The binder covers a mixed surface on a DUF4304 domain-containing protein from Campylobacter. The site runs from strands bearing small polar side chains and arginines, past a helical segment with a tyrosine between two glutamates, to a hydrophobic patch bordered by charged residues.

Target sequence: MKEIFETLINQTAKPLLKENGFTKKGLNFFKKQNELIFTINFQKSSANSPFETKFYINCGVYASIFDTTLGKNAPLYPKEYECHFRERISTILKENDGYFIDQNTDMNELGKKLTQDLNLAVKFLDEIKSADELMKILLAKGGLNLIDTIFEYLLASKNEKIFIEQSWKLYVKYGNEARWQIFENKINKMLEKYGLEKINFNETVKRSD

The starting design is a helical minibinder of 64 residues: MPIKLSDAENDDLDYELSRVLRKYMDVPPSPEEKAKLREFAAIYFGDRGQDYYDAFMARLERRQ

Structure prediction before any mutation:
């Protein structure tokens, strides 16, 4: 089954992804698109046997400016877990997670499904045109996983209104939870760093533009 | 208390664990890195954050 998996990748996925501008490095495919790097990673399940293989496809979007804004080095070939947006292909496509190969698998039908899924994934990734668009996606997902990166980018890129809006969203949603203290401490540290007025979450909000 | 995780929560834990396990396979996390892992767990899992962190650290120690 291991050789069938590698054959599937090399004969079905590799030609398709190369045609769409990706470069293969092992089980990882990389495409530079403007200021972004798109990744597609094939991940074998840890529960495989000689008689069956399950694998997953992980999609990622990396923005070098998010790391350089934090003073970090920006890798040329970010691993899927280094990407700022990370999502299973199944979540993007709203399908069941994972691909399965055993002795009963119709490899022609699996190849067709993989081709369809990869074409849809590439289309989804290609719609993300900039670091700002990627930031909107991260904020729409809640902004918890990369809270430090999000805060730093928003203020360094002079998106102060969005930073304040996100801070209030976090207060509205989490203000009564223990974790709010973590968020408030981070918000106050960022406001001090960028010379901005402290937000008083206990006062009536006065919006002036 | 034992942690009861849904299938989806187990998949999330396994997904995040593969990322962190690769990082700490040969070198255990420093005290600063442990603090960052605890903070991430508190941010992402809220009230269950400490339980997830403890379960993760136990699995990491068992592997070593």
């Amino acid at each position: 089954m291991k050789e069938i998996f590698e054959t599937l990748i090399n004969q079905t996925a590799k030609p398709l992804l190369k045609e769409n501008g990706f470069t293969k490095k092992g089980l990882n495919f990389f495409k530079k698109q403007n200021e972004l790097i798109f990744t597609i990673n094939f991940q074998k399940s840890s529960a495989n046997s000689p008689f069956e293989t399950k694998f997953y496809i992980n999609c990622g979007v990396y923005a070098s400016i998010f790391d350089t804004t934090l003073g970090k080095n920006a890798p040329l070939y970010p691993k899927e877990y280094e990407c700022h947006f990370r999502e299973r292909i199944s979540t993007i496509l709203k399908e069941n997670d994972g691909y399965f190969i055993d002795q009963n698998t119709d490899m022609n039908e699996l190849g067709k499904k993989l081709t369809q899924d990869l074409n849809l994934a590439v289309k989804f990734l290609d719609e993300i045109k900039s670091a700002d668009e990627l930031m909107k996606i991260l904020l729409a997902k809640g902004g918890l996983n990369l809270i430090d990166t999000i805060f730093e980018y928003l203020l360094a890129s002079k998106n102060e209104k969005i930073f304040i809006e996100q801070s209030w969203k976090l207060y509205v949603k989490y203000g009564n939870e223990a974790r709010w203290q973590i968020f408030e401490n981070k918000i106050n540290k960022m406001l001090e760093k960028y010379g901005l007025e402290k937000i008083n979450f206990n006062e009536t909000v006065k919006r002036s533009d | 208390m034992p942690i009861k995780l849904s299938d989806a929560e187990n998949d999330d834990l396994d997904y995040e664990l593969s990322r962190v396990l690769r990082k700490y396979m040969d070198v255990p996390p420093s005290p600063e890195e442990k603090a960052k892992l605890r903070e991430f767990a508190a941010i992402y899992f809220g009230d269950r954050g400490q339980d997830y962190y403890d379960a993760f650290m136990a699995r990491l120690e068992r592997r070593q």

All structures and binding effects described here are computed, not measured. Each trial alters the working design, the best variant so far, and is compared with it.

## Trial 1: Position 22

R22G leaves predicted binding essentially unchanged. The binder's loop residue Arg22 gives up a salt bridge to target Glu80 and most of its contact with Tyr81, while the first helix gains contacts with target Ser45 and Ala47 that may compensate. The starting design stays.

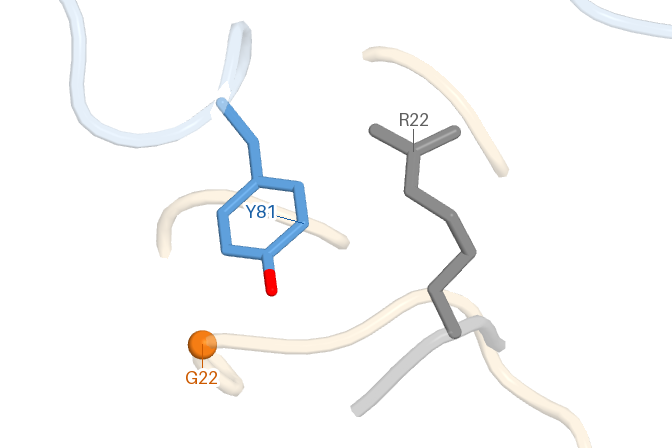
R22G beside target Tyr81, with the old side chain in gray, the new residue in orange and the target in blue. Dashes in these pictures mark polar contacts in a single prediction; the text counts only contacts that most of the models share.

## Trial 2: Positions 19 and 43

R19W/I43R is predicted to bind far more weakly and is dropped. Originally, binder Arg19 lies against target Tyr81 and Arg86, and binder Ile43 against target Leu144, Ile182 and Phe183. The variant cannot be placed reliably; a charge in that hydrophobic patch is a plausible cause, but the bulky tryptophan may contribute.

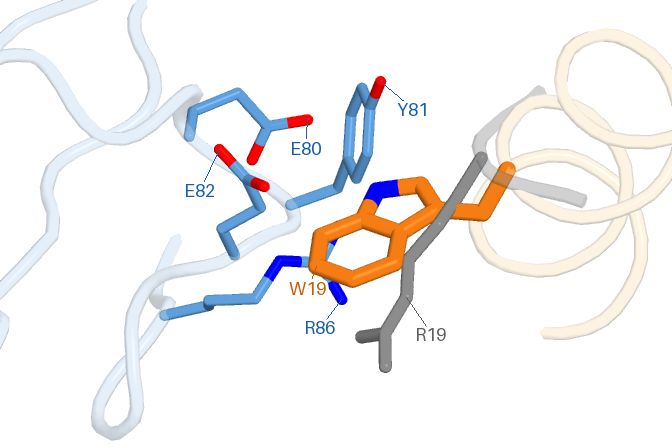
R19W overlaid on the earlier pose, near target Glu80, Tyr81, Glu82 and Arg86.

## Trial 3: Positions 19 and 42

With R19L/A42E, predicted affinity falls sharply, and the pair is discarded. No dependable pose emerges. Leucine cannot reproduce binder Arg19's hydrogen bond to the target Tyr81 backbone, and glutamate adds charge where binder Ala42 grazes target Arg179 and Ile182. Either could be responsible.

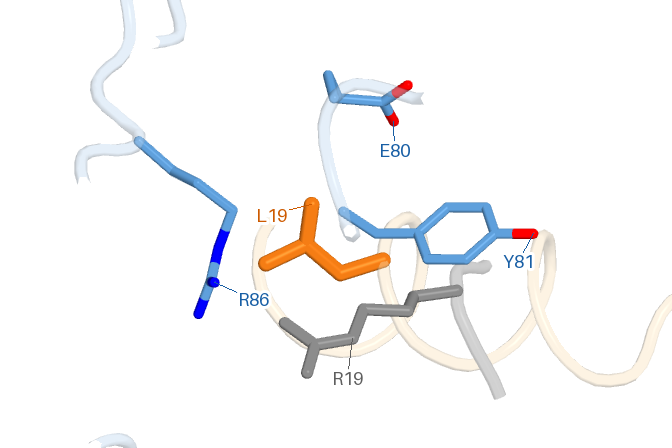
R19L with target Glu80, Tyr81 and Arg86.

## Trial 4: Position 24

Y24P is predicted to strengthen binding greatly. Binder Tyr24 has no lasting contact with the target, whereas proline rests against target Tyr81. Binder Arg22 leaves that ring, and binder Asp7 and Asp11 reach target Ala47 and Ser45. Proline sits well on aromatic rings and restricts the backbone, so it may both add contact and steady the loop. This variant becomes the working design.

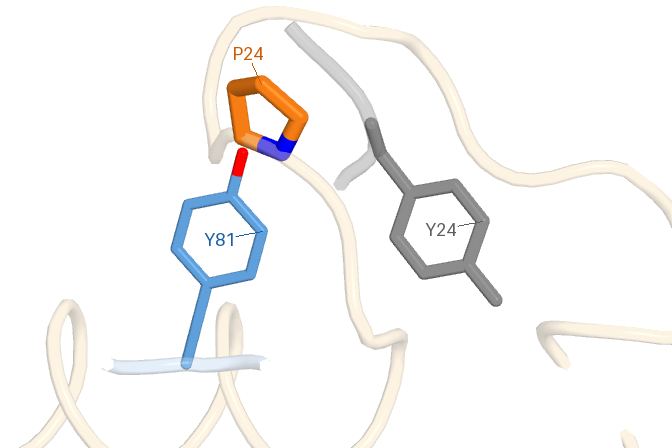
Y24P beside target Tyr81, with the old binder overlaid on the new pose.

## Trial 5: Positions 22 and 24

R22Y/P24Y greatly reduces predicted binding and is not kept. The pose is uncertain, but the changes remove the proline contact with target Tyr81, along with the arginine that now pairs with target Asp67 and hydrogen-bonds to the Glu82 backbone. Reversing the previous change could alone account for the loss.

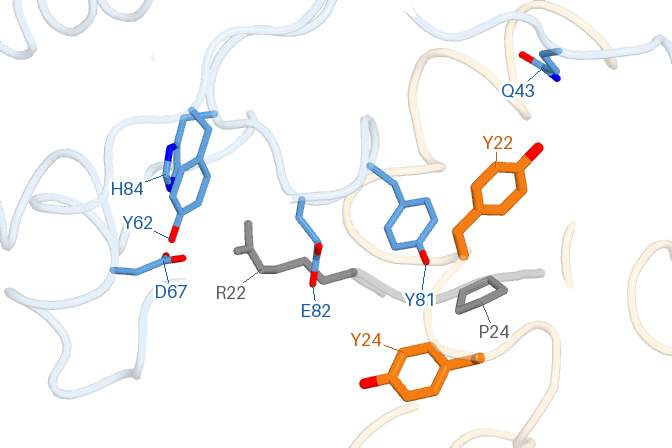
R22Y/P24Y overlaid on the earlier pose, near target Asp67, Tyr81 and Glu82.

## Trial 6: Positions 19 and 43

R19H/I43M is predicted to bind more tightly, and both changes are carried forward. Binder Arg19 holds a positive charge close to target Arg86; the largely neutral histidine lies against Arg86 and Tyr81 and hydrogen-bonds to target Asn145 and the Cys83 backbone. Binder Met43 keeps the isoleucine's contacts and also reaches target Ile147 and Lys186. Less repulsion and fuller packing may both help, although their effects are not separated and nearby contacts also shift.

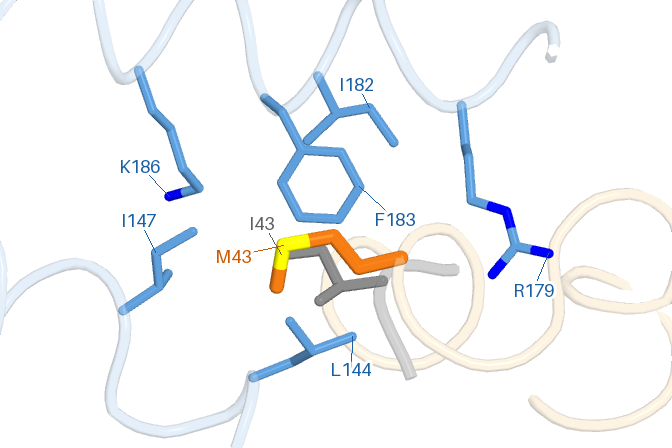
I43M among target Leu144, Ile147, Ile182, Phe183 and Lys186.

## Trial 7: Position 22

In this background, R22G makes no appreciable difference to predicted affinity. Glycine loses the salt bridge to target Asp67 and the hydrogen bond to the Glu82 backbone, perhaps offset by relief of repulsion from target Lys72. The working design keeps Arg22.

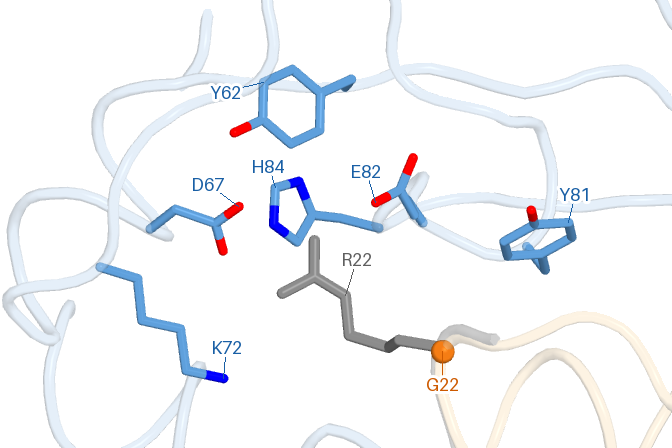
R22G with target Asp67, Lys72, Tyr81 and Glu82.

## Trial 8: Positions 24 and 44

P24M/Y44I is predicted to weaken binding severely and is set aside. Binder Met24 loses the proline's contact with target Tyr81, while Ile44, like the tyrosine it replaces, touches target Leu144 and bonds through its backbone to Arg179. This points to the missing proline, without isolating it.

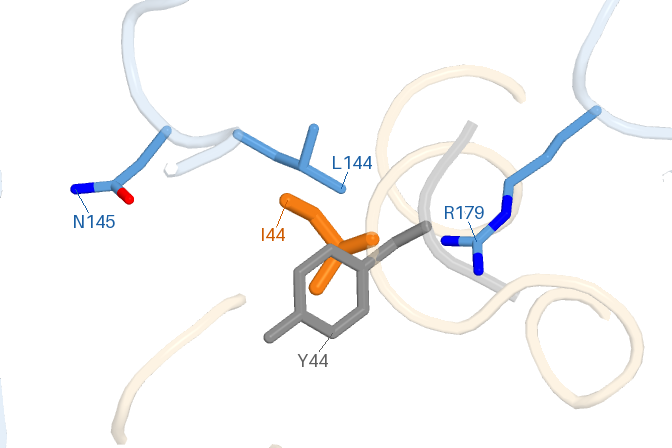
Y44I near target Leu144, Asn145 and Arg179, with the old binder overlaid on the new pose.

## Trial 9: Positions 44 and 63

Predicted binding is about the same with Y44F/R63K, and neither change is adopted. Binder Phe44 preserves the contacts with target Leu144 and Arg179, suggesting that the hydroxyl is dispensable. Either residue at binder position 63 only brushes target Ser46.

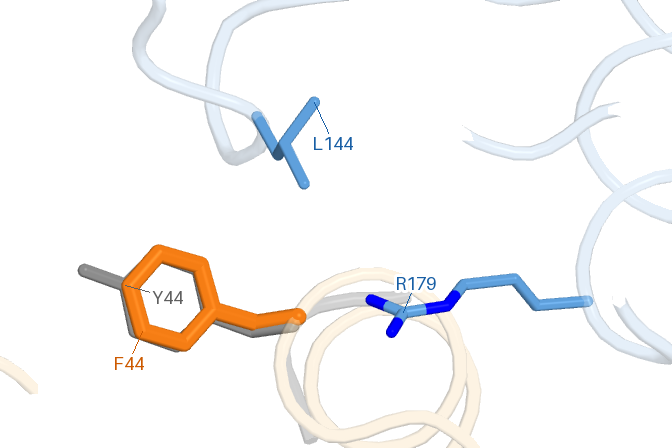
Y44F with target Leu144 and Arg179.

## Trial 10: Positions 11 and 43

D11A/M43D lowers predicted affinity steeply and is rejected. The variant has no reliable placement. Alanine cannot make binder Asp11's hydrogen bonds to target Ser45, Ser46 and Tyr56, and binder Asp43 would face the hydrophobic patch with a charge. Both are plausibly costly.

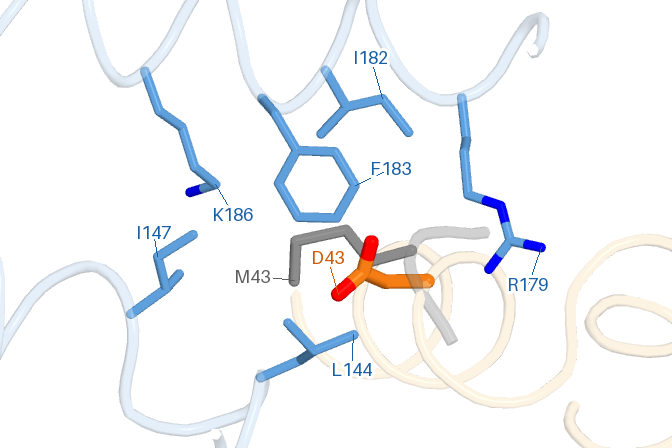
M43D overlaid on the earlier pose, among target Leu144, Ile147, Ile182 and Phe183.

## Trial 11: Positions 15 and 44

Y15F/Y44K improves predicted binding and becomes the working design. Binder Phe15 still lies across target Asn58, Arg86, Glu87 and Arg88, without the tyrosine's side-chain hydrogen bonds. Binder Lys44 leaves target Leu144 but keeps its backbone bond to Arg179, and binder Val20 gains contact with target Asn145. These contacts do not clearly explain the gain.

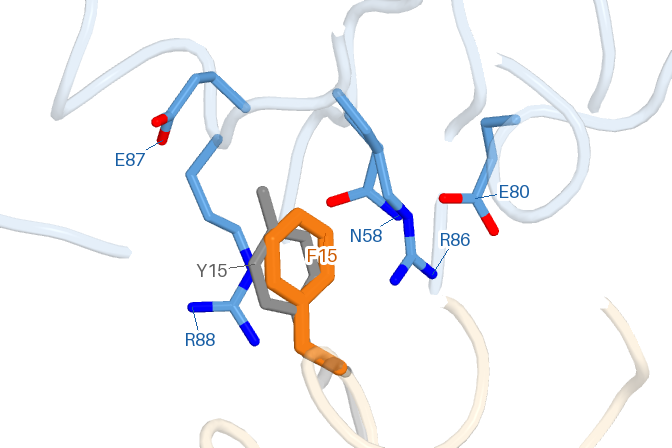
Y15F with target Asn58, Arg86, Glu87 and Arg88.

## Trial 12: Position 19

Predicted affinity falls with H19I, so histidine stays. Isoleucine still touches target Arg86 but loses Tyr81 and the hydrogen bonds to Cys83 and Asn145. The position seems to reward polar bonding as well as packing.

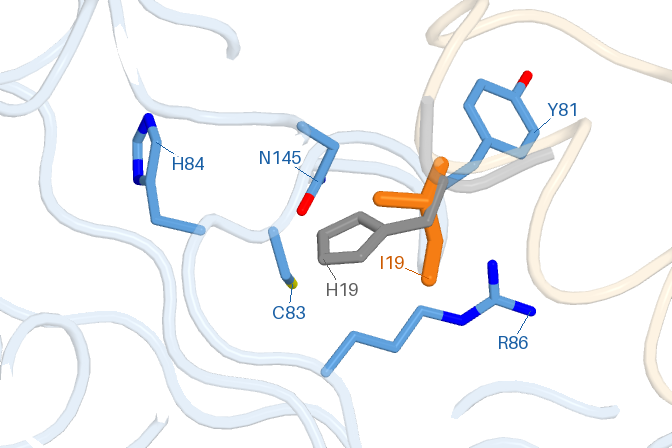
H19I with target Tyr81, Cys83, Arg86 and Asn145.

## Trial 13: Positions 15 and 40

F15Y/F40Y leaves predicted binding level and is not retained. Binder Tyr15 regains hydrogen bonds to the target backbone at Arg86 and Arg88, while binder Tyr40 meets target Leu144 and Asn145 as phenylalanine does. The rings appear to matter more than the hydroxyls, which cautions against crediting Y15F alone in trial 11.

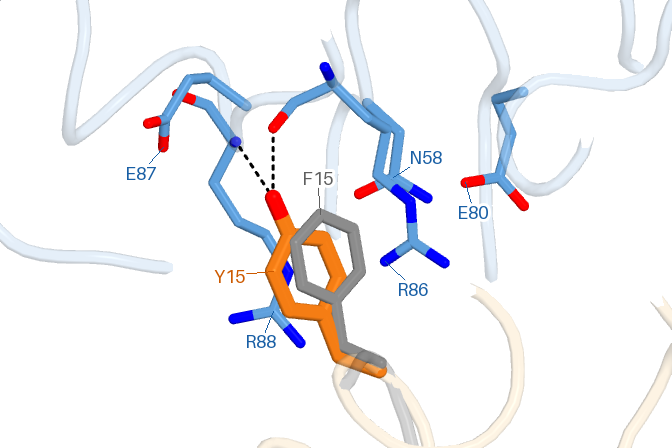
F15Y with target Asn58, Arg86, Glu87 and Arg88.

## Trial 14: Position 42

A42F has little effect on predicted affinity, and alanine remains. Even the larger side chain only skims target Arg179 and Ile182. Binder His19 loses its contacts with target Tyr81 and Asn145 at no evident cost, so those alone may not explain trial 12.

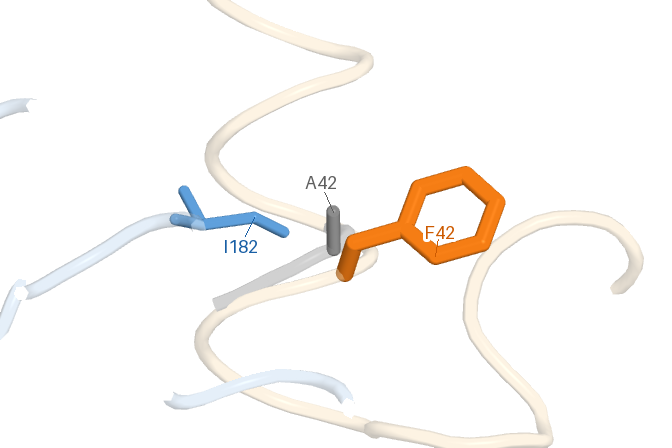
A42F beside target Ile182.

## Trial 15: Position 18

S18Y is predicted to bind more weakly and is dropped. Binder Ser18's hydrogen bond to target Arg86 gives way to contact with target Tyr81, and binder Met43 loses touch with target Leu144. The large ring may disturb how the binder sits.

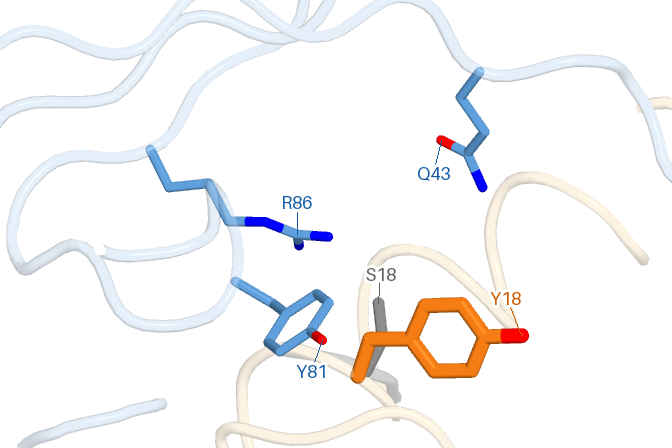
S18Y with target Gln43, Tyr81 and Arg86.

## Trial 16: Position 36

With K36E, predicted binding is effectively unchanged. Neither residue makes a persistent contact with the target, which probably explains why charge reversal is tolerated. The working design keeps lysine.

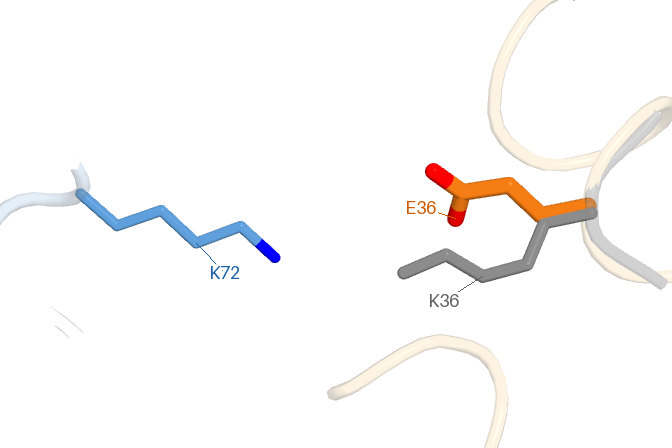
K36E with target Lys72.

## Trial 17: Positions 11 and 19

D11W/H19E is predicted to weaken binding greatly and is discarded. Binder Trp11 leans on target Arg88 but lacks the aspartate's bonds to Ser45, Ser46 and Tyr56. Binder Glu19 retains only the bond to target Asn145, and binder Asp12 loses its salt bridge to target Arg88. Both changes probably contribute.

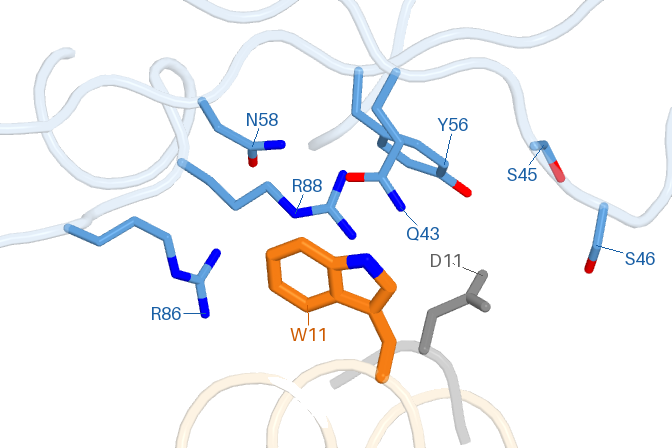
D11W with target Ser45, Ser46, Tyr56 and Arg88.

## Trial 18: Positions 11 and 18

Predicted affinity drops sharply with D11I/S18D, and the working design stands. Binder Asp18 replaces serine's hydrogen bond to target Arg86 with a salt bridge, but binder Ile11 loses the bonds to target Ser45, Ser46 and Tyr56. Binder Asp7 and Asp12 also part from target Ala47 and Arg88. Losing Asp11 is the likelier cause, although it is never changed alone.

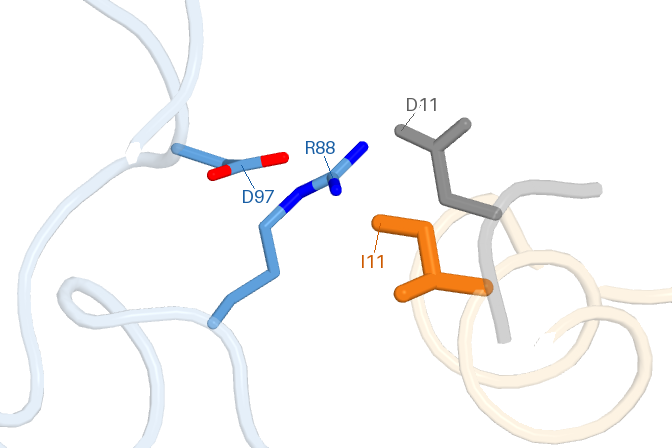
D11I near target Arg88 and Asp97, with the old binder overlaid on the new pose.

## What the target asks of a binder

The best design overall carries Y15F/R19H/Y24P/I43M/Y44K and is predicted to bind far more tightly than the start.

Its sequence is: MPIKLSDAENDDLDFELSHVLRKPMDVPPSPEEKAKLREFAAMKFGDRGQDYYDAFMARLERRQ

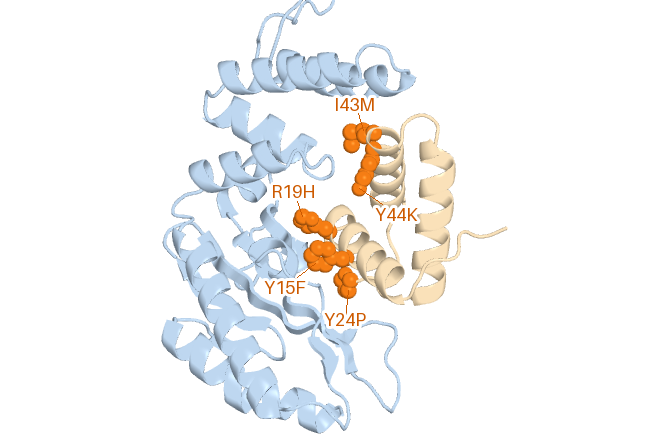
The final complex, with the target in pale blue, the binder in pale orange and side chains that differ from the start as orange spheres.

Along the binder's first helix, the predictions favor aspartate at position 11 to bond with target Ser45, Ser46 and Tyr56, and an aromatic ring at 15 across target Arg86 and Arg88. They also favor a small polar residue at 18 and histidine at 19, both beside target Arg86. The clearest single gain comes from proline at loop position 24, against target Tyr81. In the second helix, the favored designs cover the patch around target Leu144 with an aromatic residue at 40 and a flexible hydrophobic one, methionine, at 43.

Binder positions 22, 36, 42, 44 and 63 each tolerate at least some change. The predictions argue against replacing binder Pro24, or placing tyrosine at 18 or isoleucine at 19. On the evidence of paired changes, they also disfavor removing binder Asp11 or putting a charge of either sign at 43.